The binder covered a surface built from loops, where exposed backbone and polar side chains bordered a patch of phenylalanine, leucine and isoleucine. This surface belonged to a putative Zn-binding protein involved in type VI secretion, from Hydromonas duriensis.

Target sequence, possibly a single domain: MSYPVARLGDTSDHGGKIITASPTFNVGDVPVARIGDILDCTEHGQNPIVSSLVPQSQTMGQALAHVGSKTACGATITTGCETFKIG

Starting minibinder, 65 residues: MSEREALVLIKEIERIVEPYSDGKKAAEAVKDLVASREVKRALRPLLNSMTDKARIVVIHLISQD

Predicted starting complex, target first:
């Protein structure tokens, strides 16, 4: 399985949007989201992305977030860049 | 391909992607270097040997199978 990379402005199944992202790396001209970046959850307020389903990303320093990443409040990221996937 | 050949290829990929700040543009620049199944298989165990940018780009390219 491969998963679209999440970026600034992507959404979750709790609603809300990712509001922080990498200052140095884009995908499709939009900054990429990483473990530790913030979902501003409609239901639960600001909380960090905490998980990745991509094993290789979990062995990197600051792994990328993607469709399927979880946040601390239990939300799942549901949108991402369909033309740049990791798996 | 051999591990030595794969490490040489990694250095070339790192050099090519270095000036890019966008993963899609970087991937396009090196896509032909990571096109074959043989290369993808050789690079997968070496992902942790790469710079962060190269690793992300290569992860994307090898996941295109």
């Amino acid at each position: 399985m491969s998963y679209p990379v999440a970026r600034l402005g992507d959404t979750s199944d709790h609603g809300g949007k990712i509001i922080t992202a990498s200052p140095t790396f884009n995908v499709g001209d939009v900054p990429v989201a990483r473990i530790g970046d913030i979902l501003d959850c409609t239901e639960h307020g600001q909380n960090p992305i905490v998980s990745s389903l991509v094993p290789q990303s979990q062995t990197m320093g600051q792994a990328l977030a993607h469709v399927g990443s979880k946040t601390a409040c239990g939300a799942t990221i549901t949108t991402g860049c369909e033309t740049f996937k990791i798996g | 391909m051999s591990e030595r050949e794969a490490l040489v290829l990694i250095k070339e990929i790192e050099r090519i992607v270095e000036p890019y700040s966008d993963g899609k543009k970087a991937a396009e620049a090196v896509k032909d270097l990571v096109a074959s199944r043989e290369v993808k298989r050789a690079l997968r165990p070496l992902l942790n040997s790469m710079t962060d940018k190269a690793r992300i780009v290569v992860i994307h390219l090898i996941s295109q199978d």

Binder residues 21 to 25 lay along target Asn26 to Asp29, while the binder's fourth helix covered target Phe25, Leu64, Phe84 and Ile86. All structures and effects on binding came from a predictive model's assessment of the interface, not from measurement. Each design was made from the best so far, the incumbent.

## Design 1: D22K+K24L+R44Q

Binder Asp22, in a loop, hydrogen-bonded to the backbone of target Gly28 and Asp29. On helix 2, Lys24 touched target Val27, Gly28, Thr83 and Phe84, while Arg44 on helix 3 grazed target Gly87. The design heavily underperformed in silico and could not be placed reliably. Losing the aspartate's backbone bonds was one plausible cause.

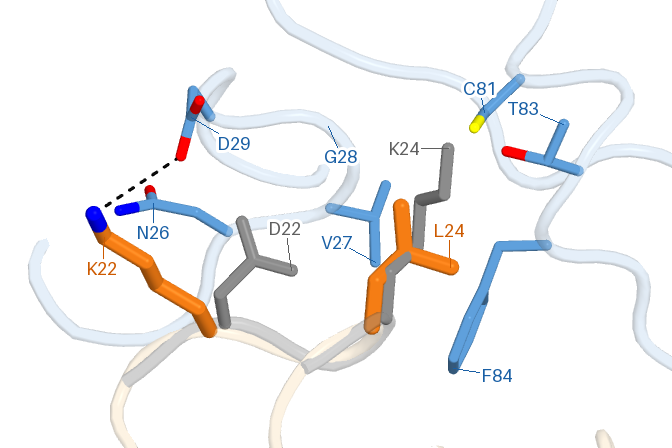
K24L and D22K near target Asn26 to Asp29 and Phe84, with old side chains gray, new ones orange and target residues blue. Dashes in these pictures mark polar contacts in a single prediction; the text goes by what most predictions agree on, which may be fewer bonds.

## Design 2: R44N+I56M+S63N

On binder helix 4, Ile56 rested against target Phe25, Leu64 and Phe84, and Ser63 bonded to target Lys85's backbone; Arg44 was peripheral. This combination underperformed in silico. Met56 lost target Phe84, Asn63 traded the backbone bond for contact with target Ser2, and Asn44 held nothing. Either helix 4 swap could have loosened the fit.

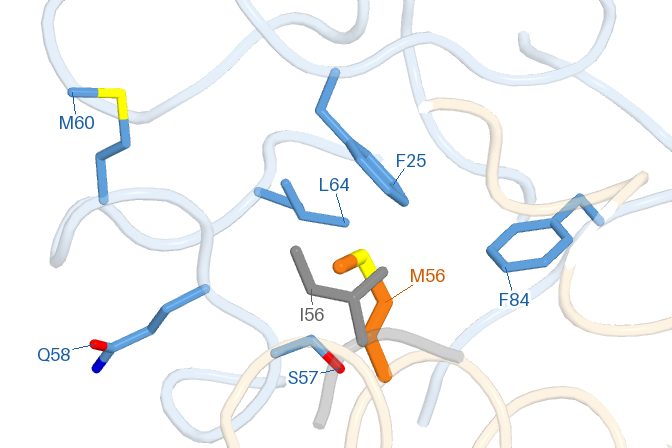
I56M among target Phe25, Leu64 and Phe84.

## Design 3: D22L+I59V

Besides its backbone bonds, binder Asp22 touched target Asn26 and Val27; Ile59, on helix 4, met target Gln56 and Ile86. In silico, the pair underperformed by a wide margin. No dependable pose emerged. Leucine's side chain cannot hydrogen-bond and valine has less reach, so both swaps were suspects.

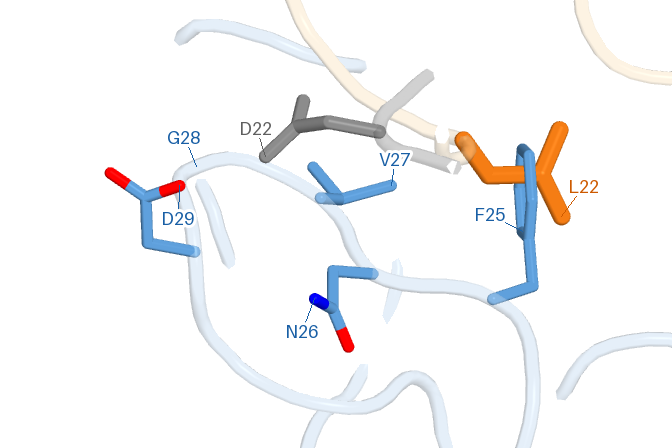
D22L laid onto the earlier design's pose, beside target Phe25 to Asp29.

## Design 4: L47I+I59K

Binder loop residue Leu47 and Ile59 both leaned on target Gln56, and Ile59 also on target Ile86. The result underperformed the incumbent in silico. Ile47 made no lasting contact and Lys59 reached only target Gly87, suggesting that the lost packing mattered.

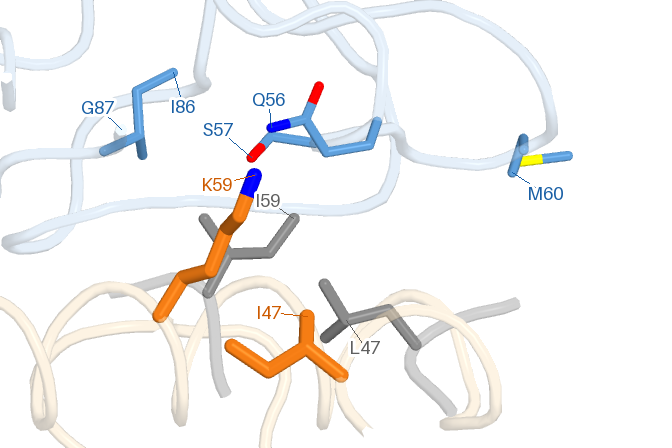
I59K and L47I near target Gln56, Ile86 and Gly87.

## Design 5: K24E+L46N

Binder Lys24 hydrogen-bonded to target Thr83, whereas loop residue Leu46 had no stable partner. The design matched the incumbent in silico and was not kept. Glu24 preserved lysine's contacts and added a bond to target Gly28's backbone, so a positive charge seemed unnecessary here.

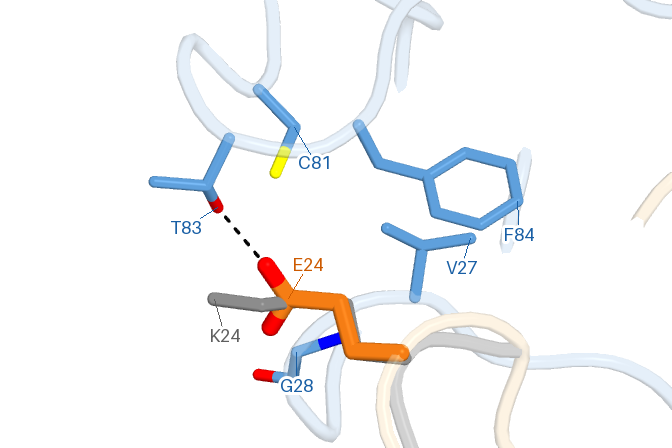
K24E beside target Gly28, Thr83 and Phe84.

## Design 6: E12R+K24T+N48Y

Binder Lys24 spanned target Val27, Gly28, Thr83 and Phe84; Glu12 on helix 1 and Asn48 in a loop did not engage the target. The trio outperformed the start in silico and became the incumbent. Thr24 only bonded to target Gly28's backbone, Arg12 stayed free, and Tyr48 settled against target Gln56. The ring's packing may have helped, though no swap was isolated.

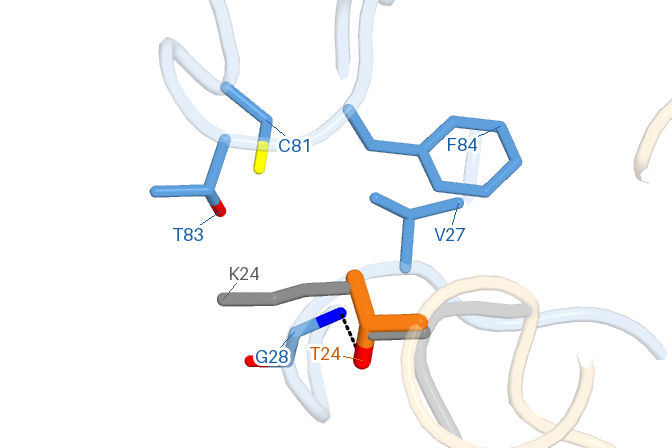
K24T near target Val27, Gly28, Thr83 and Phe84.

## Design 7: S21V+I59D

Binder loop residue Ser21 paired backbone to backbone with target Asn26, and Ile59 now touched target Val54, Gln56, Ser57 and Ile86. Performance in silico was essentially unchanged, and the incumbent stayed. Val21 kept the pairing. Asp59 hydrogen-bonded to target Gln56, Ser57 and the Gly87 backbone, perhaps offsetting lost packing.

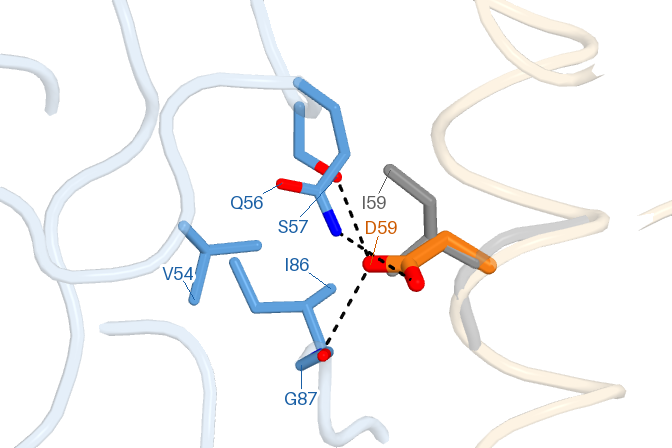
I59D among target Gln56, Ser57, Ile86 and Gly87.

## Design 8: P45L

Binder Pro45 sat in a loop without persistent target contact. The swap tied with the incumbent in silico and was dropped. Leu45 found no partner either, the likely reason so little changed.

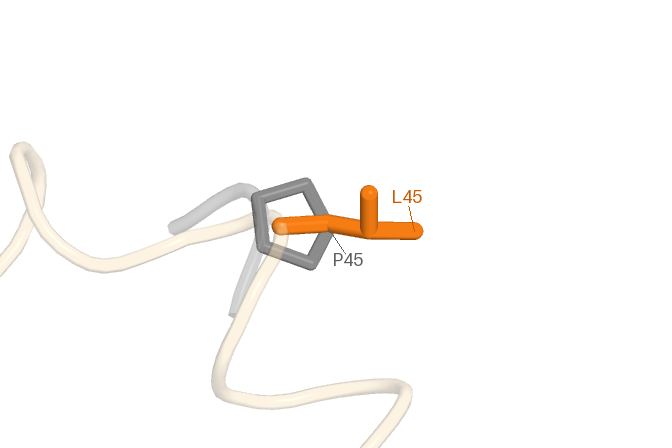
P45L, with no target residue near enough to draw.

## Design 9: H60Y

His60, on binder helix 4, lay against target Phe84 and bonded to target Lys85's backbone. This lone swap underperformed severely in silico. Tyr60 kept the ring contact but bonded to target Thr83's backbone instead. Histidine's compact ring probably placed a polar atom where the longer tyrosine could not.

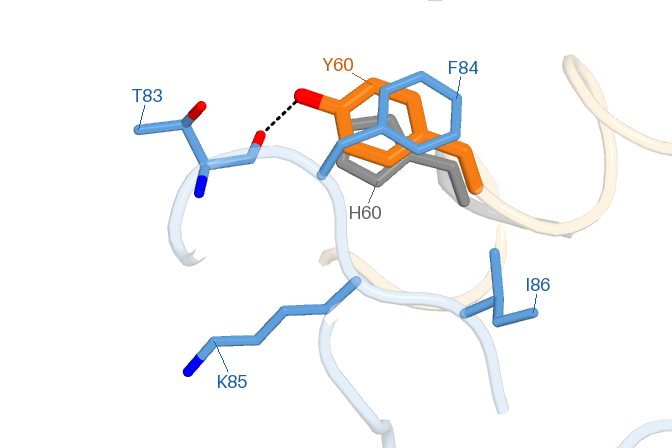
H60Y alongside target Thr83 to Ile86.

## Design 10: D52Y+R55T+I56L

Along binder helix 4, Asp52 met target Gln58, Thr59 and the Met60 backbone, Arg55 held target Gln56, and Ile56 filled the hydrophobic patch. Together the swaps underperformed in silico. Tyr52 turned to target Phe25, Arg34 and Leu64, Thr55 kept only glancing contacts, and Leu56 remained on the patch. Binder Lys25 also lost its salt bridge to target Asp29. The added packing apparently did not repay the lost polar bonds and the retreat from target Gln56.

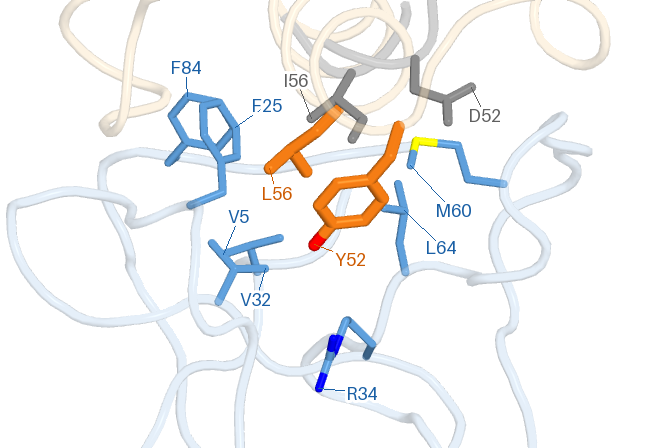
I56L and D52Y near target Phe25, Arg34, Leu64 and Phe84.

## Design 11: S21Y+H60W+S63W

Binder Ser21 and His60 bonded to the backbone of target Asn26 and Lys85 respectively, while Ser63 now merely brushed the target. A large underperformance followed in silico, with the binder's position unresolved. The bulky rings may not have fitted, and H60Y had already shown position 60 to be sensitive.

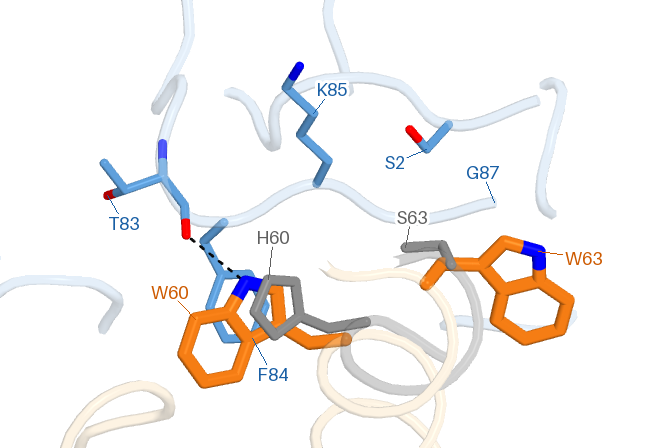
H60W and S63W near target Ser2, Phe84 and Lys85.

## Design 12: T24E+S49A

Binder Thr24 bonded only to target Gly28's backbone, and loop residue Ser49 had no regular contact. In silico this design outperformed the incumbent and replaced it. Glu24 kept that bond, added one to target Thr83 and lay against target Gly28 and Phe84; Ala49 stayed uninvolved. Glutamate's reach probably restored what threonine had given up, consistent with its earlier tie with lysine, although S49A may have contributed.

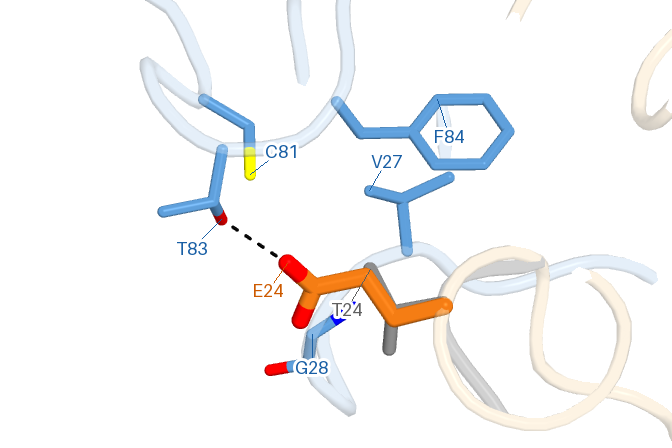
T24E beside target Gly28, Thr83 and Phe84.

## Design 13: I59E+S63V

Binder Ile59 nestled among target Val54, Gln56, Ser57 and Ile86, while Ser63 skimmed the target's chain ends. The pair underperformed in silico. Glu59 bonded to target Gln56 and Ser57, and Val63 touched target Ser2, Lys85 and Gly87. Unlike Asp59, Glu59 missed the bond to target Gly87's backbone, so it may have been too long.

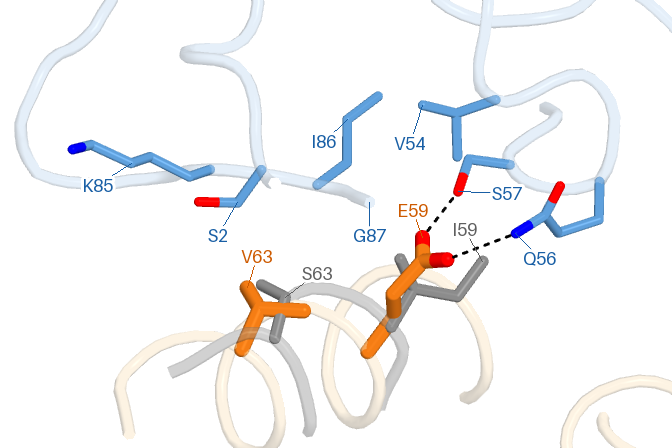
I59E and S63V near target Ser2, Gln56, Ser57 and Gly87.

## Design 14: E24Q+I59Y

Binder Glu24 linked target Gly28 and Thr83, and Ile59 bridged target Ile86 and the loop around target Gln56. The design underperformed sharply in silico. Gln24 kept most contacts but lost the bond to target Gly28, while Tyr59 lost target Ser57 and Ile86. An oversized ring at 59 seemed the likelier cause.

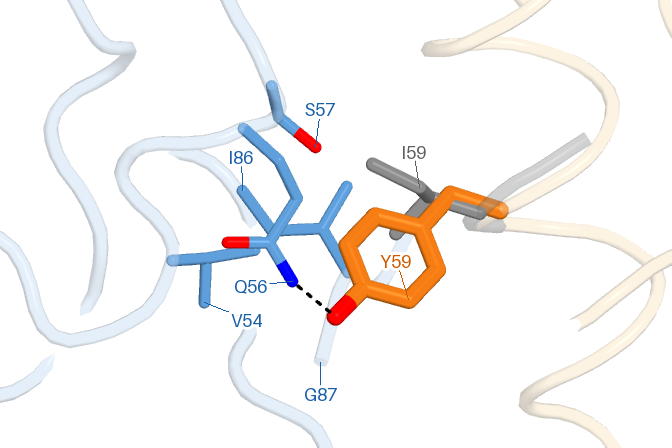
I59Y among target Val54, Gln56, Ser57 and Ile86.

## Design 15: R55Q+I59N

Binder Arg55 and Ile59 both rested on target Gln56, with Ile59 extending to target Ile86. The design came out level in silico and was not adopted. Gln55 hydrogen-bonded to target Gln56 and Ser57. Asn59 bonded to target Ser57 and the Gly87 backbone and still touched target Ile86. As with aspartate, a short polar side chain appeared to compensate for reduced packing.

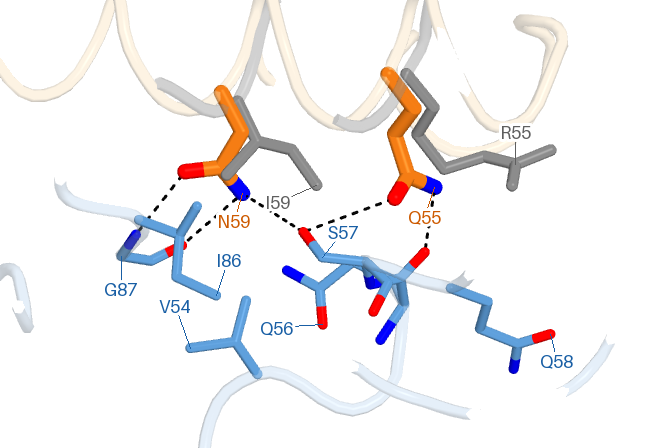
I59N and R55Q near target Gln56, Ser57, Ile86 and Gly87.

## Design 16: S21F+R55A

Binder Ser21 paired with target Asn26, and Arg55 lay along target Gln56. In silico, these swaps greatly underperformed the incumbent. Phe21 kept the pairing, Ala55 only grazed target Met60, and Glu24 let go of target Gly28. Reduced cover of target Gln56 may have been costly, as in design 10, but the new ring could not be excluded.

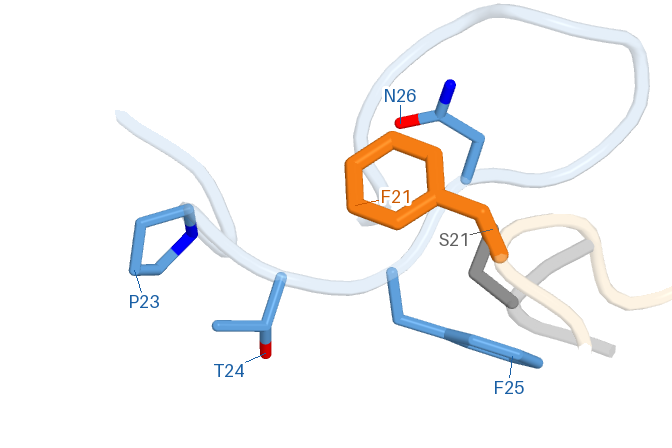
S21F beside target Pro23 to Asn26.

## Design 17: K53Y+I56K

On binder helix 4, Lys53 scarcely reached target Phe25, whereas Ile56 sat among target Phe25, Ser57, Gln58, Leu64 and Phe84. The variant underperformed drastically in silico and yielded no trustworthy arrangement. Burying lysine's charge in a hydrophobic patch was the probable cost.

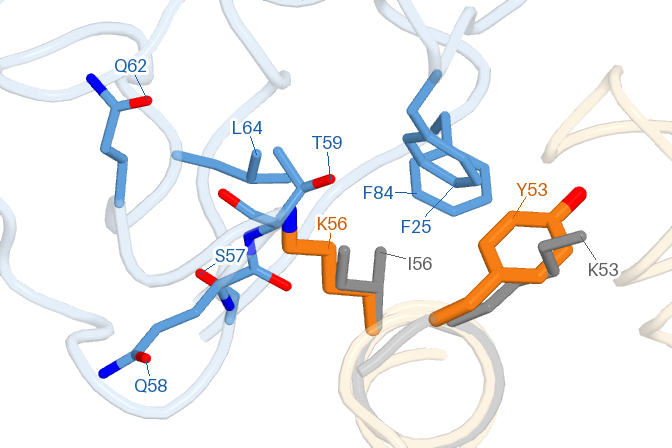
I56K and K53Y laid onto the earlier design's pose, near target Phe25, Leu64 and Phe84.

## Design 18: D52E

In the incumbent, binder Asp52 touched only target Gln58. The single swap outperformed in silico and was carried forward. Glu52 lay against target Gln58 and Thr59 and bonded to the backbone of target Met60 and Gly61. With charge unchanged, the extra methylene presumably brought the carboxylate within reach of those backbone amides.

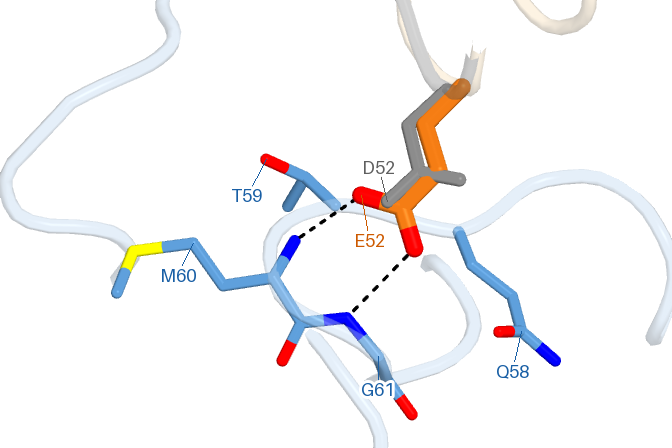
D52E beside target Gln58 to Gly61.

## Design 19: K25R+I56W+H60I

Binder Lys25, on helix 2, formed a salt bridge with target Asp29, Ile56 occupied the hydrophobic patch, and His60 held target Phe84 and Lys85. The combination underperformed badly in silico, leaving its placement uncertain. Tryptophan may have crowded the patch, and isoleucine could not supply histidine's hydrogen bond.

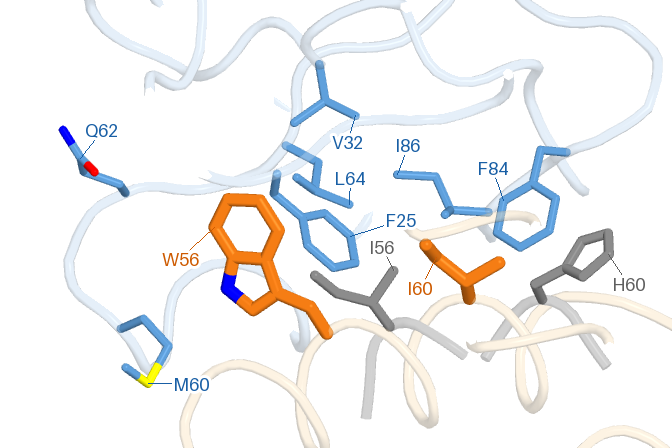
I56W and H60I near target Phe25, Leu64, Phe84 and Ile86.

## The final incumbent and the target's preferences

Design 18 was the best overall. Carrying E12R+K24E+N48Y+S49A+D52E, it far outperformed the start in silico, with a confidently predicted interface.

Final sequence: MSEREALVLIKRIERIVEPYSDGEKAAEAVKDLVASREVKRALRPLLYAMTEKARIVVIHLISQD

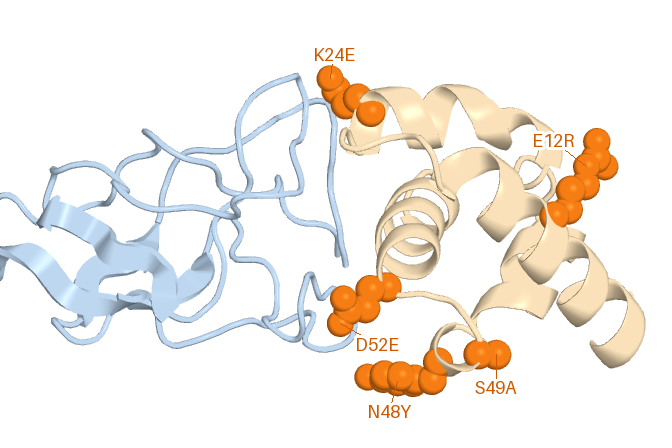
The final complex, with the target pale blue, the binder pale orange and side chains that differ from the start as orange spheres.

The predictions favored a compact hydrophobic center surrounded by hydrogen bonds to the target's exposed backbone. Single swaps gave the firmest evidence: glutamate over aspartate at binder position 52, reaching target Met60 and Gly61, and histidine over tyrosine at 60, facing target Phe84 and Lys85.

Combined swaps supported the rest less directly. They favored binder Ile56 on target Phe25, Leu64 and Phe84, Asp22 against the target backbone despite the like charge of target Asp29, and a long polar residue such as glutamate at 24. Position 59 accepted isoleucine or the short, polar aspartate and asparagine, and 55 accepted arginine or glutamine against target Gln56. Binder Tyr48, the Lys25 salt bridge and backbone pairing at 21 and 23 completed the modelled interface.

The predictions disfavored designs that removed binder Asp22, replaced Ile56 (especially with a charged or bulky residue), cut 55 down to threonine or alanine, put long or aromatic side chains at 59, or placed large rings at 21 or 60.